Biochemist: We start with an 81-residue minibinder against a DUF7716 domain-containing protein from Pseudomonadota.

Target: MATAPRRLPNEFASTMRLLDAISDLSNLNDNDTIFARKPWTHQSEACVAPLDRESRVPEAIKKLGLDYFLEVSVANEILAVFGERTPTIDEVCELILFYAENDAFPEWIFPSSS

Starting design: MSESIYTVLARLIRLPNGRLAISGLEIDGERVPIRRHRAEIRAAIERLGLDPENYPVLQPVDRTVRLRYDEDTNRLEIIPQ

This is the structural model for those sequences.
């Protein structure tokens, strides 16, 4: 097959921005993890791959200089915070980046008590 | 010698879809970046058998848990209270 030579070892990692992975979350494998180069922004270089057998960052990913960002399943789960509302891509990015950095939901997602 | 035991405060939030999510871990009053242990902590919380129906939606509830981390295996487990 002349159209499928995925022979280059770094092709997935070097061609994806974090925003691309976040925008495509529903199509990513729930068993994969997102890895991204710090400091984390929507433009960070990123890769989506499973963890190794010990549930650690694979050596190939470490060699790319990418850090553990967020599991795909967790990213999809925390989007449920929006409930029935359809968030903008900016809101999704802000939530995902904040959660990955802080392991917590940002204050703006909580309803007003007034 | 490869094991560490933590007493942590886990902050839980019920999401609109009814599931519980972690919104913070503090060890002895300091936050712990959950990303190092997220898969293991999530699995351990599910093994606690917490009933999400008892938690108000989007209102944080704190639980104190004890965790054992084995750095040789990269495994973490909740220690019974």
């Amino acid at each position: 097959m002349a159209t499928a030579p995925r022979r280059l070892p770094n092709e997935f990692a070097s061609t994806m921005r974090l925003l691309d992975a976040i925008s495509d979350l529903s199509n990513l494998n729930d068993n994969d993890t997102i890895f991204a180069r710090k400091p984390w922004t929507h433009q960070s270089e990123a890769c989506v791959a499973p963890l190794d057998r010990e549930s650690r960052v694979p050596e190939a990913i470490k060699k790319l200089g990418l850090d553990y960002f967020l599991e795909v399943s967790v990213a999809n789960e925390i989007l449920a915070v929006f409930g029935e509302r359809t968030p903008t891509i900016d809101e999704v990015c802000e939530l995902i980046l904040f959660y990955a950095e802080n392991d917590a939901f940002p204050e703006w997602i909580f309803p007003s008590s007034s | 010698m490869s094991e560490s035991i933590y007493t942590v405060l886990a902050r839980l939030i019920r999401l609109p879809n009814g599931r519980l999510a972690i919104s913070g871990l503090e060890i002895d009053g300091e936050r712990v970046p959950i990303r190092r242990h997220r898969a293991e902590i999530r699995a351990a919380i599910e093994r606690l058998g917490l009933d999400p129906e008892n938690y108000p939606v989007l209102q944080p509830v704190d639980r104190t848990v004890r965790l054992r981390y084995d750095e040789d295996t990269n495994r973490l487990e909740i220690i019974p209270q």

How does the binder sit?

Structural biologist: Every structure and outcome here is computed, with no measured binding behind it. Binder I13, L15, A21 and S23 gather around target F105, while binder L15 and P16 cover the target helix at A80 and V81. The binder's second strand hydrogen-bonds to target Y99, D103 and F105. Binder R19 and R38 form salt bridges with target E77 and D103, respectively.

Biochemist: Each trial edits the best design so far, the incumbent. How does G24S+I34K affect the thermodynamic favourability of binding?

Structural biologist: It is predicted to go down. Binder G24, in the second strand, makes a backbone-to-backbone hydrogen bond with target D103. Serine loses it and rests against target A104 instead. Binder loop residue 34 goes from grazing D103 to no stable contact. The lost bond is a plausible cause, though neither edit is isolated.

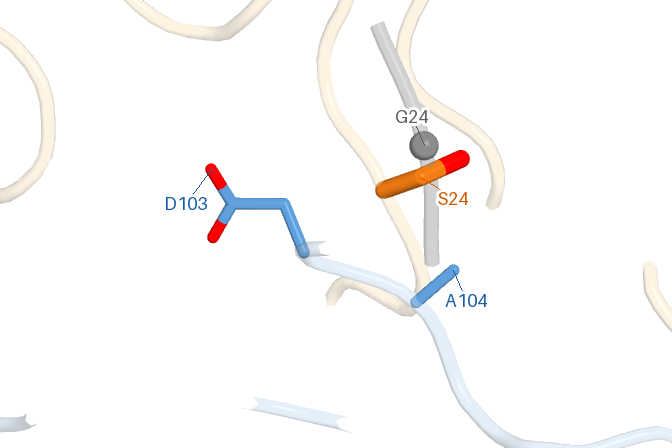
G24S beside target D103 and A104, with the old side chain gray, the new one orange and target residues blue. In every panel, a dashed line is a polar contact in that particular model; the discussion ignores those that don't recur across predictions.

Biochemist: G24N+N74Y: good idea or bad idea for binding?

Structural biologist: Bad idea; predicted binding drops. Asparagine at binder 24 also trades the bond with target D103 for packing on A104, and binder I22 loses its bond to target Y99. In the binder's fourth strand, tyrosine gives up N74's hydrogen bond to the target S55 backbone and its contact with R56. Either edit could be costly.

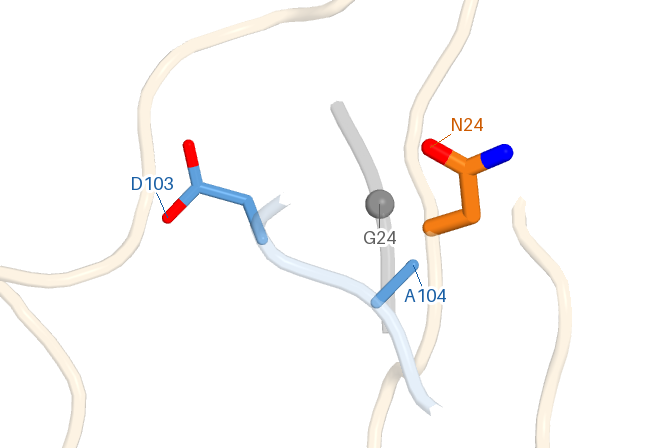
G24N beside target D103 and A104.

Biochemist: Predict the effect of N17F+S23M+T73I on complex formation.

Structural biologist: It is predicted to be strongly disfavoured. In the incumbent, binder N17 touches target A80, binder S23 bonds to the target F105 backbone, and binder T73 skims target E54 and R56. The variant cannot be placed reliably, so its contacts are unknown. Methionine lacks serine's hydroxyl, which may contribute.

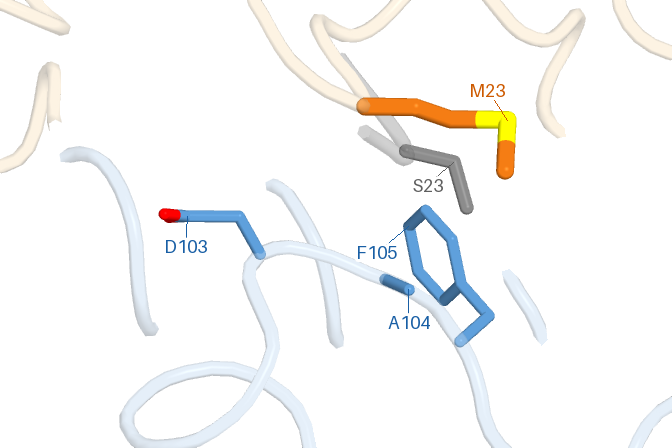
S23M near target D103, A104 and F105.

Biochemist: How does the favourability of binding change with I13M+R38Y+D72V?

Structural biologist: It falls in the prediction. Binder R38, in the first helix, pairs with target D103, bonds to the F69 backbone and touches L70. Tyrosine instead lies against target V74 and E77. Binder M13 adds target I109 to its existing partners, while binder 72 still only brushes target R56. The new packing may fail to repay the lost polar contacts.

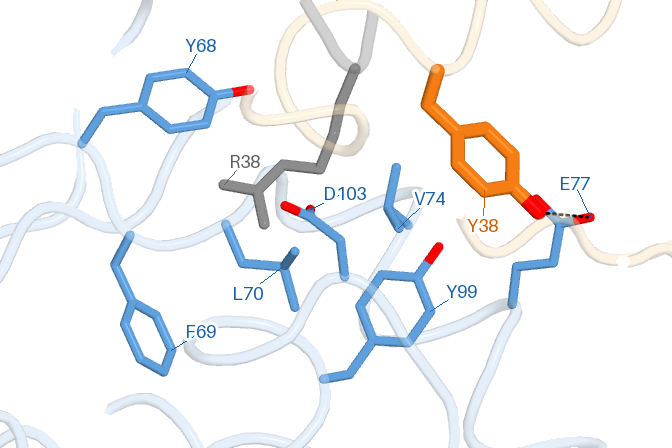
R38Y among target F69, L70, V74, E77 and D103.

Biochemist: Is R35N+L58K a good or bad idea?

Structural biologist: Neither, really. Modelled binding holds about steady, and the incumbent stays. Binder loop residue 35 escapes the like charge of target K38, but trades contacts with W40 and E101 for Y68. In another binder loop, residue 58 moves from target P111 to V81 and I109. Gains and losses may cancel.

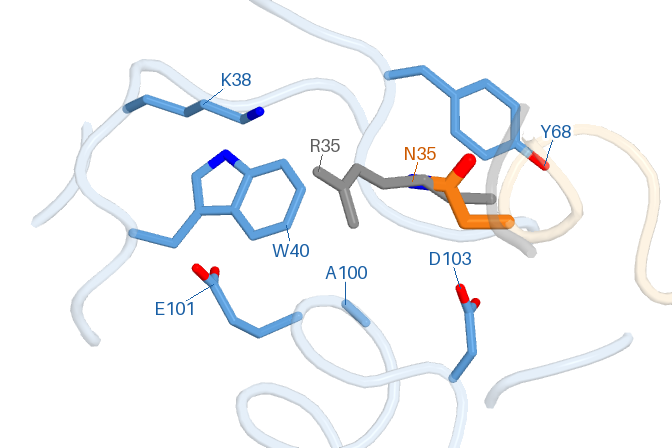
R35N near target K38, W40, Y68 and E101.

Biochemist: What do you expect for complex formation with H37E+R42V+P80E?

Structural biologist: It is predicted to be heavily disfavoured. Binder R42 only grazes target E77, and neither the other two original residues nor any replacement holds a lasting contact. Binder R38 does lose target F69 and L70, suggesting an indirect disturbance, but the contacts don't explain so large a drop.

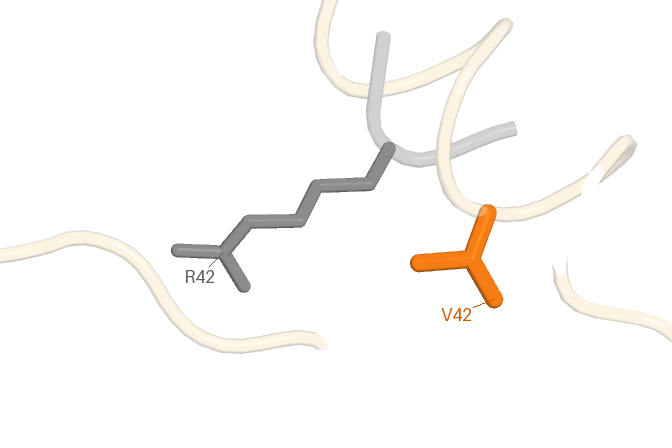
R42V, with the old binder laid onto the new pose and no target residue close enough to draw.

Biochemist: How is binding favourability affected by P16A+L58D?

Structural biologist: Computed favourability goes down sharply. Binder P16 normally lies against target A80, V81 and G83, and binder L58 against target P111. No trustworthy pose emerges for the variant. Removing proline might loosen its loop, and aspartate might suit a nonpolar patch poorly, but the effects can't be separated.

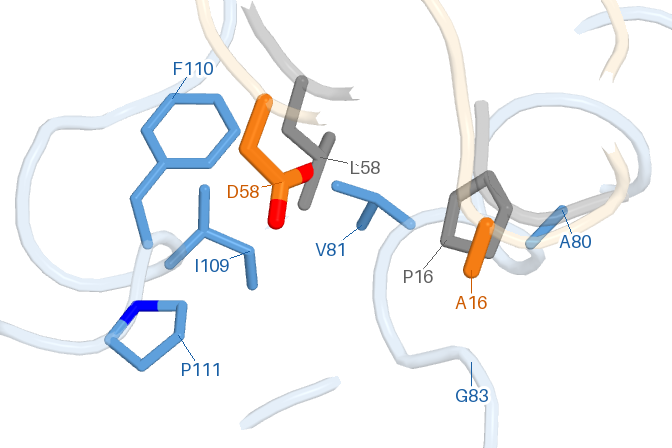
P16A+L58D near target A80, V81, G83, F110 and P111.

Biochemist: S23D+P33L: good or bad for binding?

Structural biologist: Good; predicted affinity rises, and this becomes the incumbent. Binder D23 keeps serine's packing on target F105 and a hydrogen bond to its backbone. Binder loop residue 33 has no stable contact before or after. Elsewhere, binder A39 gains target E71 and binder L58 loses target P111. These shifts don't clearly explain the gain.

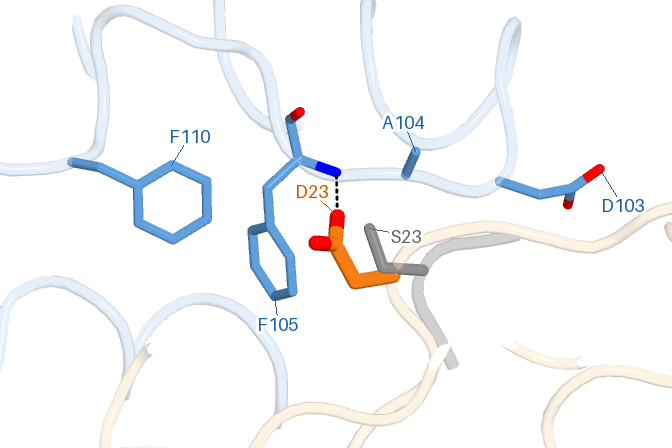
S23D near target D103, A104, F105 and F110.

Biochemist: Predict what A21S+E71Y does to complex formation.

Structural biologist: It is predicted to leave it roughly unaffected, so neither edit is kept. Serine at binder 21 meets target F105 as alanine does, suggesting either small side chain fits. Tyrosine at binder loop position 71 finds no steady partner, whereas the starting design has a backbone bond from there to target R56.

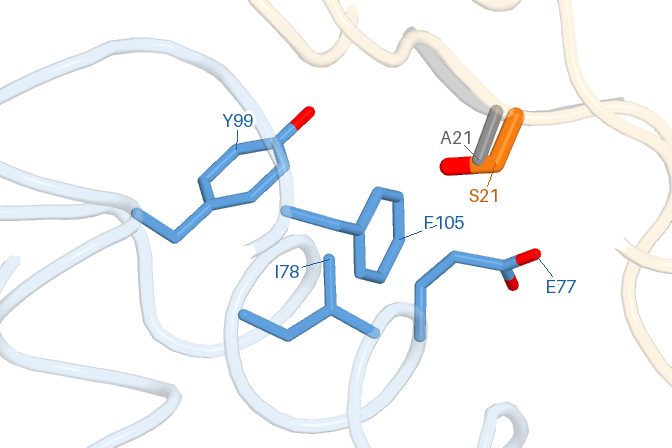
A21S among target E77, I78, Y99 and F105.

Biochemist: What happens to the favourability of binding with I13V+I22M+R42Q?

Structural biologist: It is predicted to go up, and all three edits carry forward. Binder V13, though smaller, still reaches target F105 and F110. Binder M22 retains the backbone bond to target Y99 and adds packing against D103, perhaps because its unbranched chain reaches further. Binder Q42 gives up arginine's salt bridge with target E77, while binder R19 gains packing there. That bridge seems dispensable, but no single edit earns the credit.

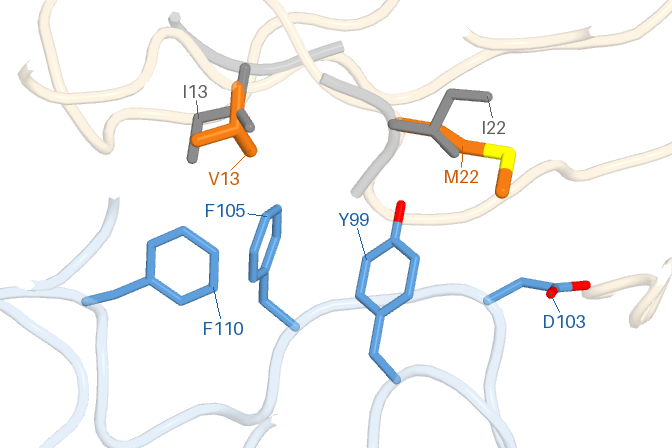
I13V+I22M near target Y99, D103, F105 and F110.

Biochemist: Good idea or bad idea: N17Y+D23G?

Structural biologist: Bad idea; expected binding drops steeply, with no dependable pose. Binder N17 normally touches target A80, and binder D23 holds target F105. A bulky ring could crowd the loop, or glycine could make the strand too flexible. Both trials that put an aromatic at binder 17 also alter 23, so the cause stays open.

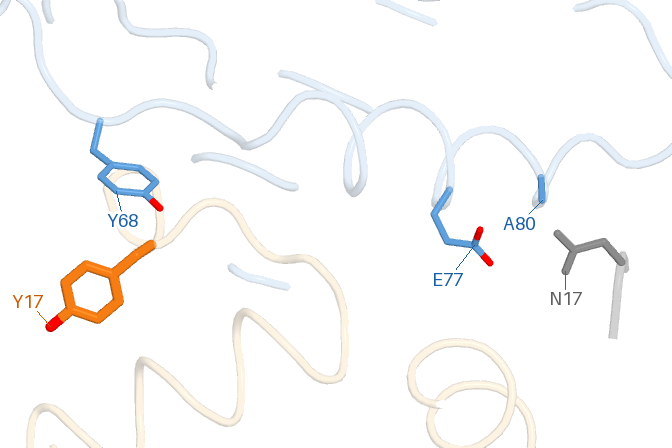
N17Y, with the variant laid onto the earlier design's pose, near target Y68, E77 and A80.

Biochemist: How should complex formation respond to A10L+R36Q?

Structural biologist: It is predicted to be favoured, giving a new incumbent. Binder loop residue 36 leans on target Y68 as either arginine or glutamine, and binder R38 gains packing on target E71. Position 10, in the binder's first strand, has no steady target contact either way. Leucine might stabilise the strand, or glutamine ease repulsion in an arginine-rich stretch, but the contacts don't settle it.

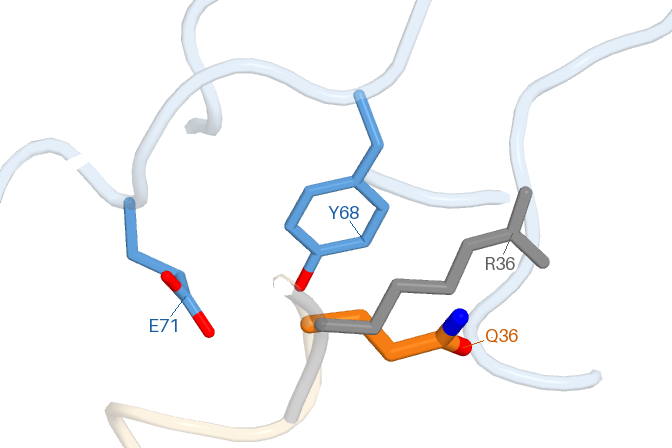
R36Q beside target Y68 and E71.

Biochemist: How does D23S+L76A affect thermodynamic favourability?

Structural biologist: Binding is computed to become less favourable. Serine at binder 23 keeps the contacts with target F105, and binder 76, in the fourth strand, has no regular target partner either way. Yet binder R35 and H37 lose backbone bonds to target D103 and Y68, respectively. A preference for aspartate fits the earlier gain, though trimming leucine could instead unsettle the fold.

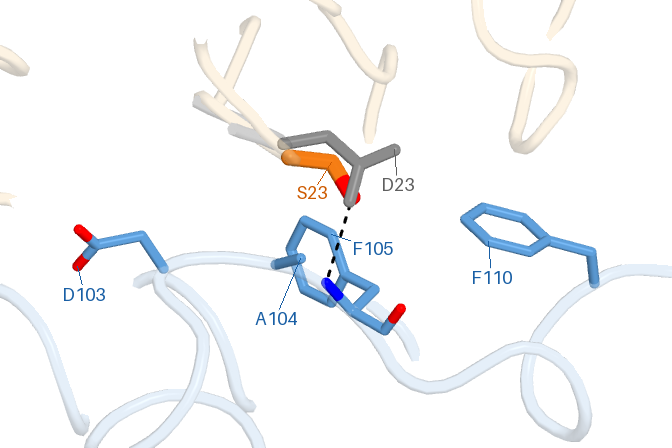
D23S near target D103, A104, F105 and F110.

Biochemist: Would G24V+Q42Y+Y69Q be good or bad for binding?

Structural biologist: Bad; predicted binding falls a long way. Valine at binder 24 loses the backbone bond to target D103, and binder M22 loses its hold on target Y99 and D103. Binder positions 42 and 69 have at most glancing contacts before and after. As with serine and asparagine, I infer that a side chain at 24 obstructs the strand's close approach.

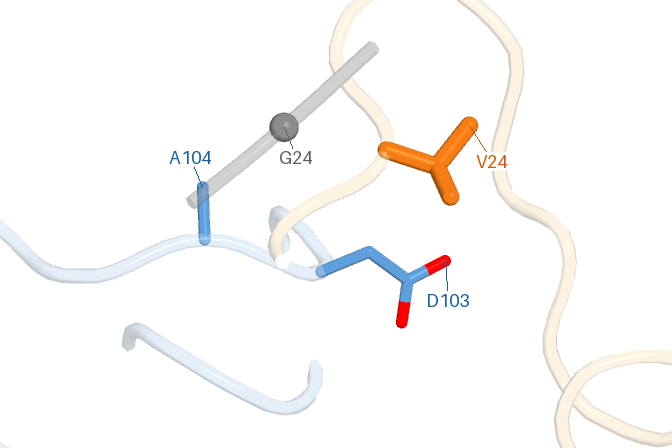
G24V beside target D103 and A104.

Biochemist: Predict the outcome of P16L+G24A+E71D for complex formation.

Structural biologist: It is predicted to be greatly disfavoured, and the variant's placement is too uncertain to read. The edits replace the proline on target A80, V81 and G83, the glycine bonded to target D103, and a glutamate that skims target R56. Even a methyl may be too much at binder 24, though losing proline could also explain it.

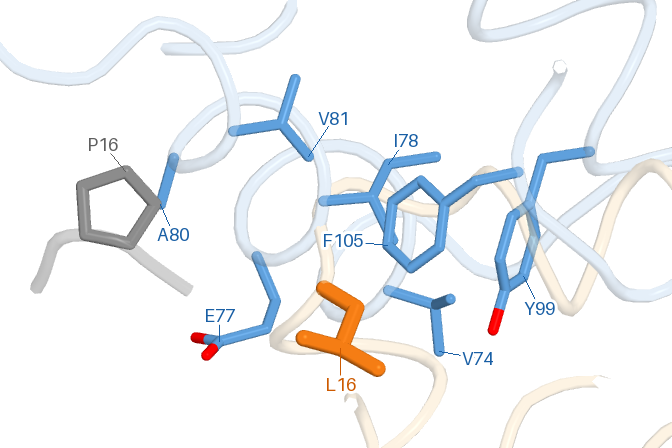
P16L, with the variant laid onto the earlier design's pose, near target E77, A80, V81 and F105.

Biochemist: How favourable is binding after I34N+Q36F?

Structural biologist: It is essentially unaffected in the prediction, so the incumbent stands. Binder 34 keeps its bond to target D103, plausibly because that bond uses the binder's backbone. Binder F36 only brushes target Y68, where glutamine packs, but binder H37 gains contact with target Y68 and L51, perhaps compensating.

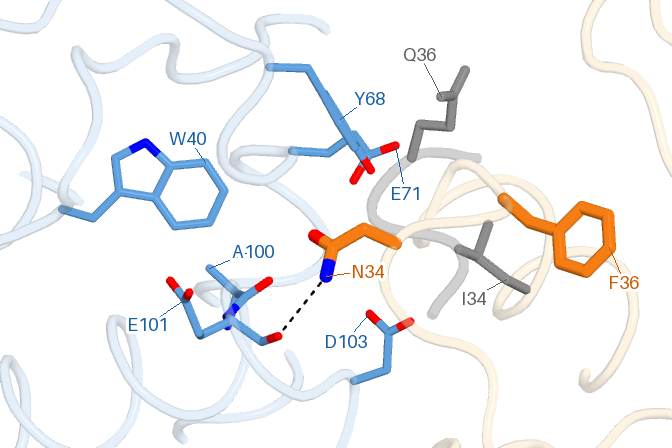
I34N+Q36F near target W40, Y68, E71, E101 and D103.

Biochemist: And L33N+Q36D, good idea or bad?

Structural biologist: Neither; predicted binding stays about level, and the edits are dropped. Binder N33 still touches target N102 and adds a hydrogen bond to the target E101 backbone, while binder R35 loses its own bond there, possibly an even trade. Binder D36 keeps the contact with target Y68.

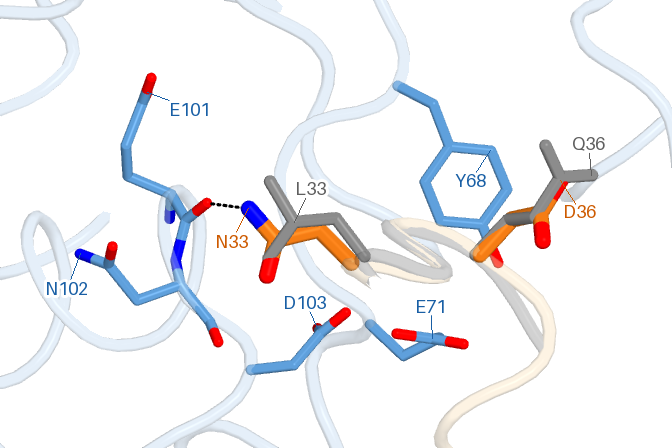
L33N+Q36D near target Y68, E101, N102 and D103.

Biochemist: Which design comes out best overall?

Structural biologist: The one carrying A10L+I13V+I22M+S23D+P33L+R36Q+R42Q. It is predicted to bind far better than the start, with a confidently modelled interface.

Final design: MSESIYTVLLRLVRLPNGRLAMDGLEIDGERVLIRQHRAEIQAAIERLGLDPENYPVLQPVDRTVRLRYDEDTNRLEIIPQ

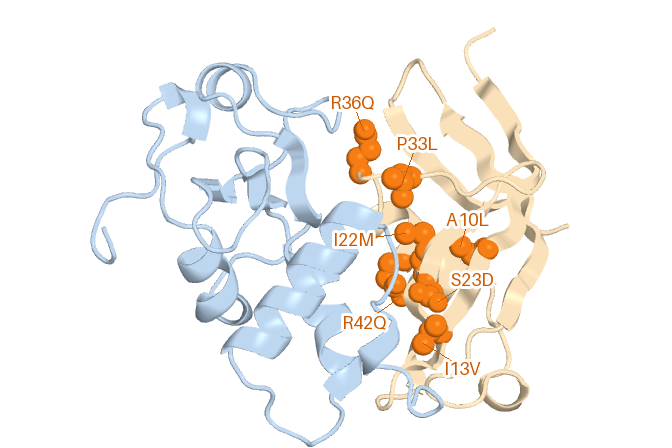
The whole final complex, target pale blue and binder pale orange, with side chains that differ from the start as orange spheres.

Biochemist: So what does this target want from a binder?

Structural biologist: The predictions favour nonpolar cover for target F105, F110, A80 and V81, supplied by binder V13, L15, P16 and a small residue at 21. They favour a closely hydrogen-bonded strand along target Y99, D103 and F105, with methionine at binder 22, aspartate at 23 and, most consistently, glycine at 24. Arginines at binder 19 and 38 suit the target's acids, the former meeting E77 and the latter E71 and D103. Binder loop positions 33 to 36 accept varied side chains.

The edits come in groups, so single-position lessons remain inferences. With that caution, the predictions argue against any side chain at binder 24, replacing P16 or R38, aromatics at 17, methionine or glycine at 23, and aspartate at 58.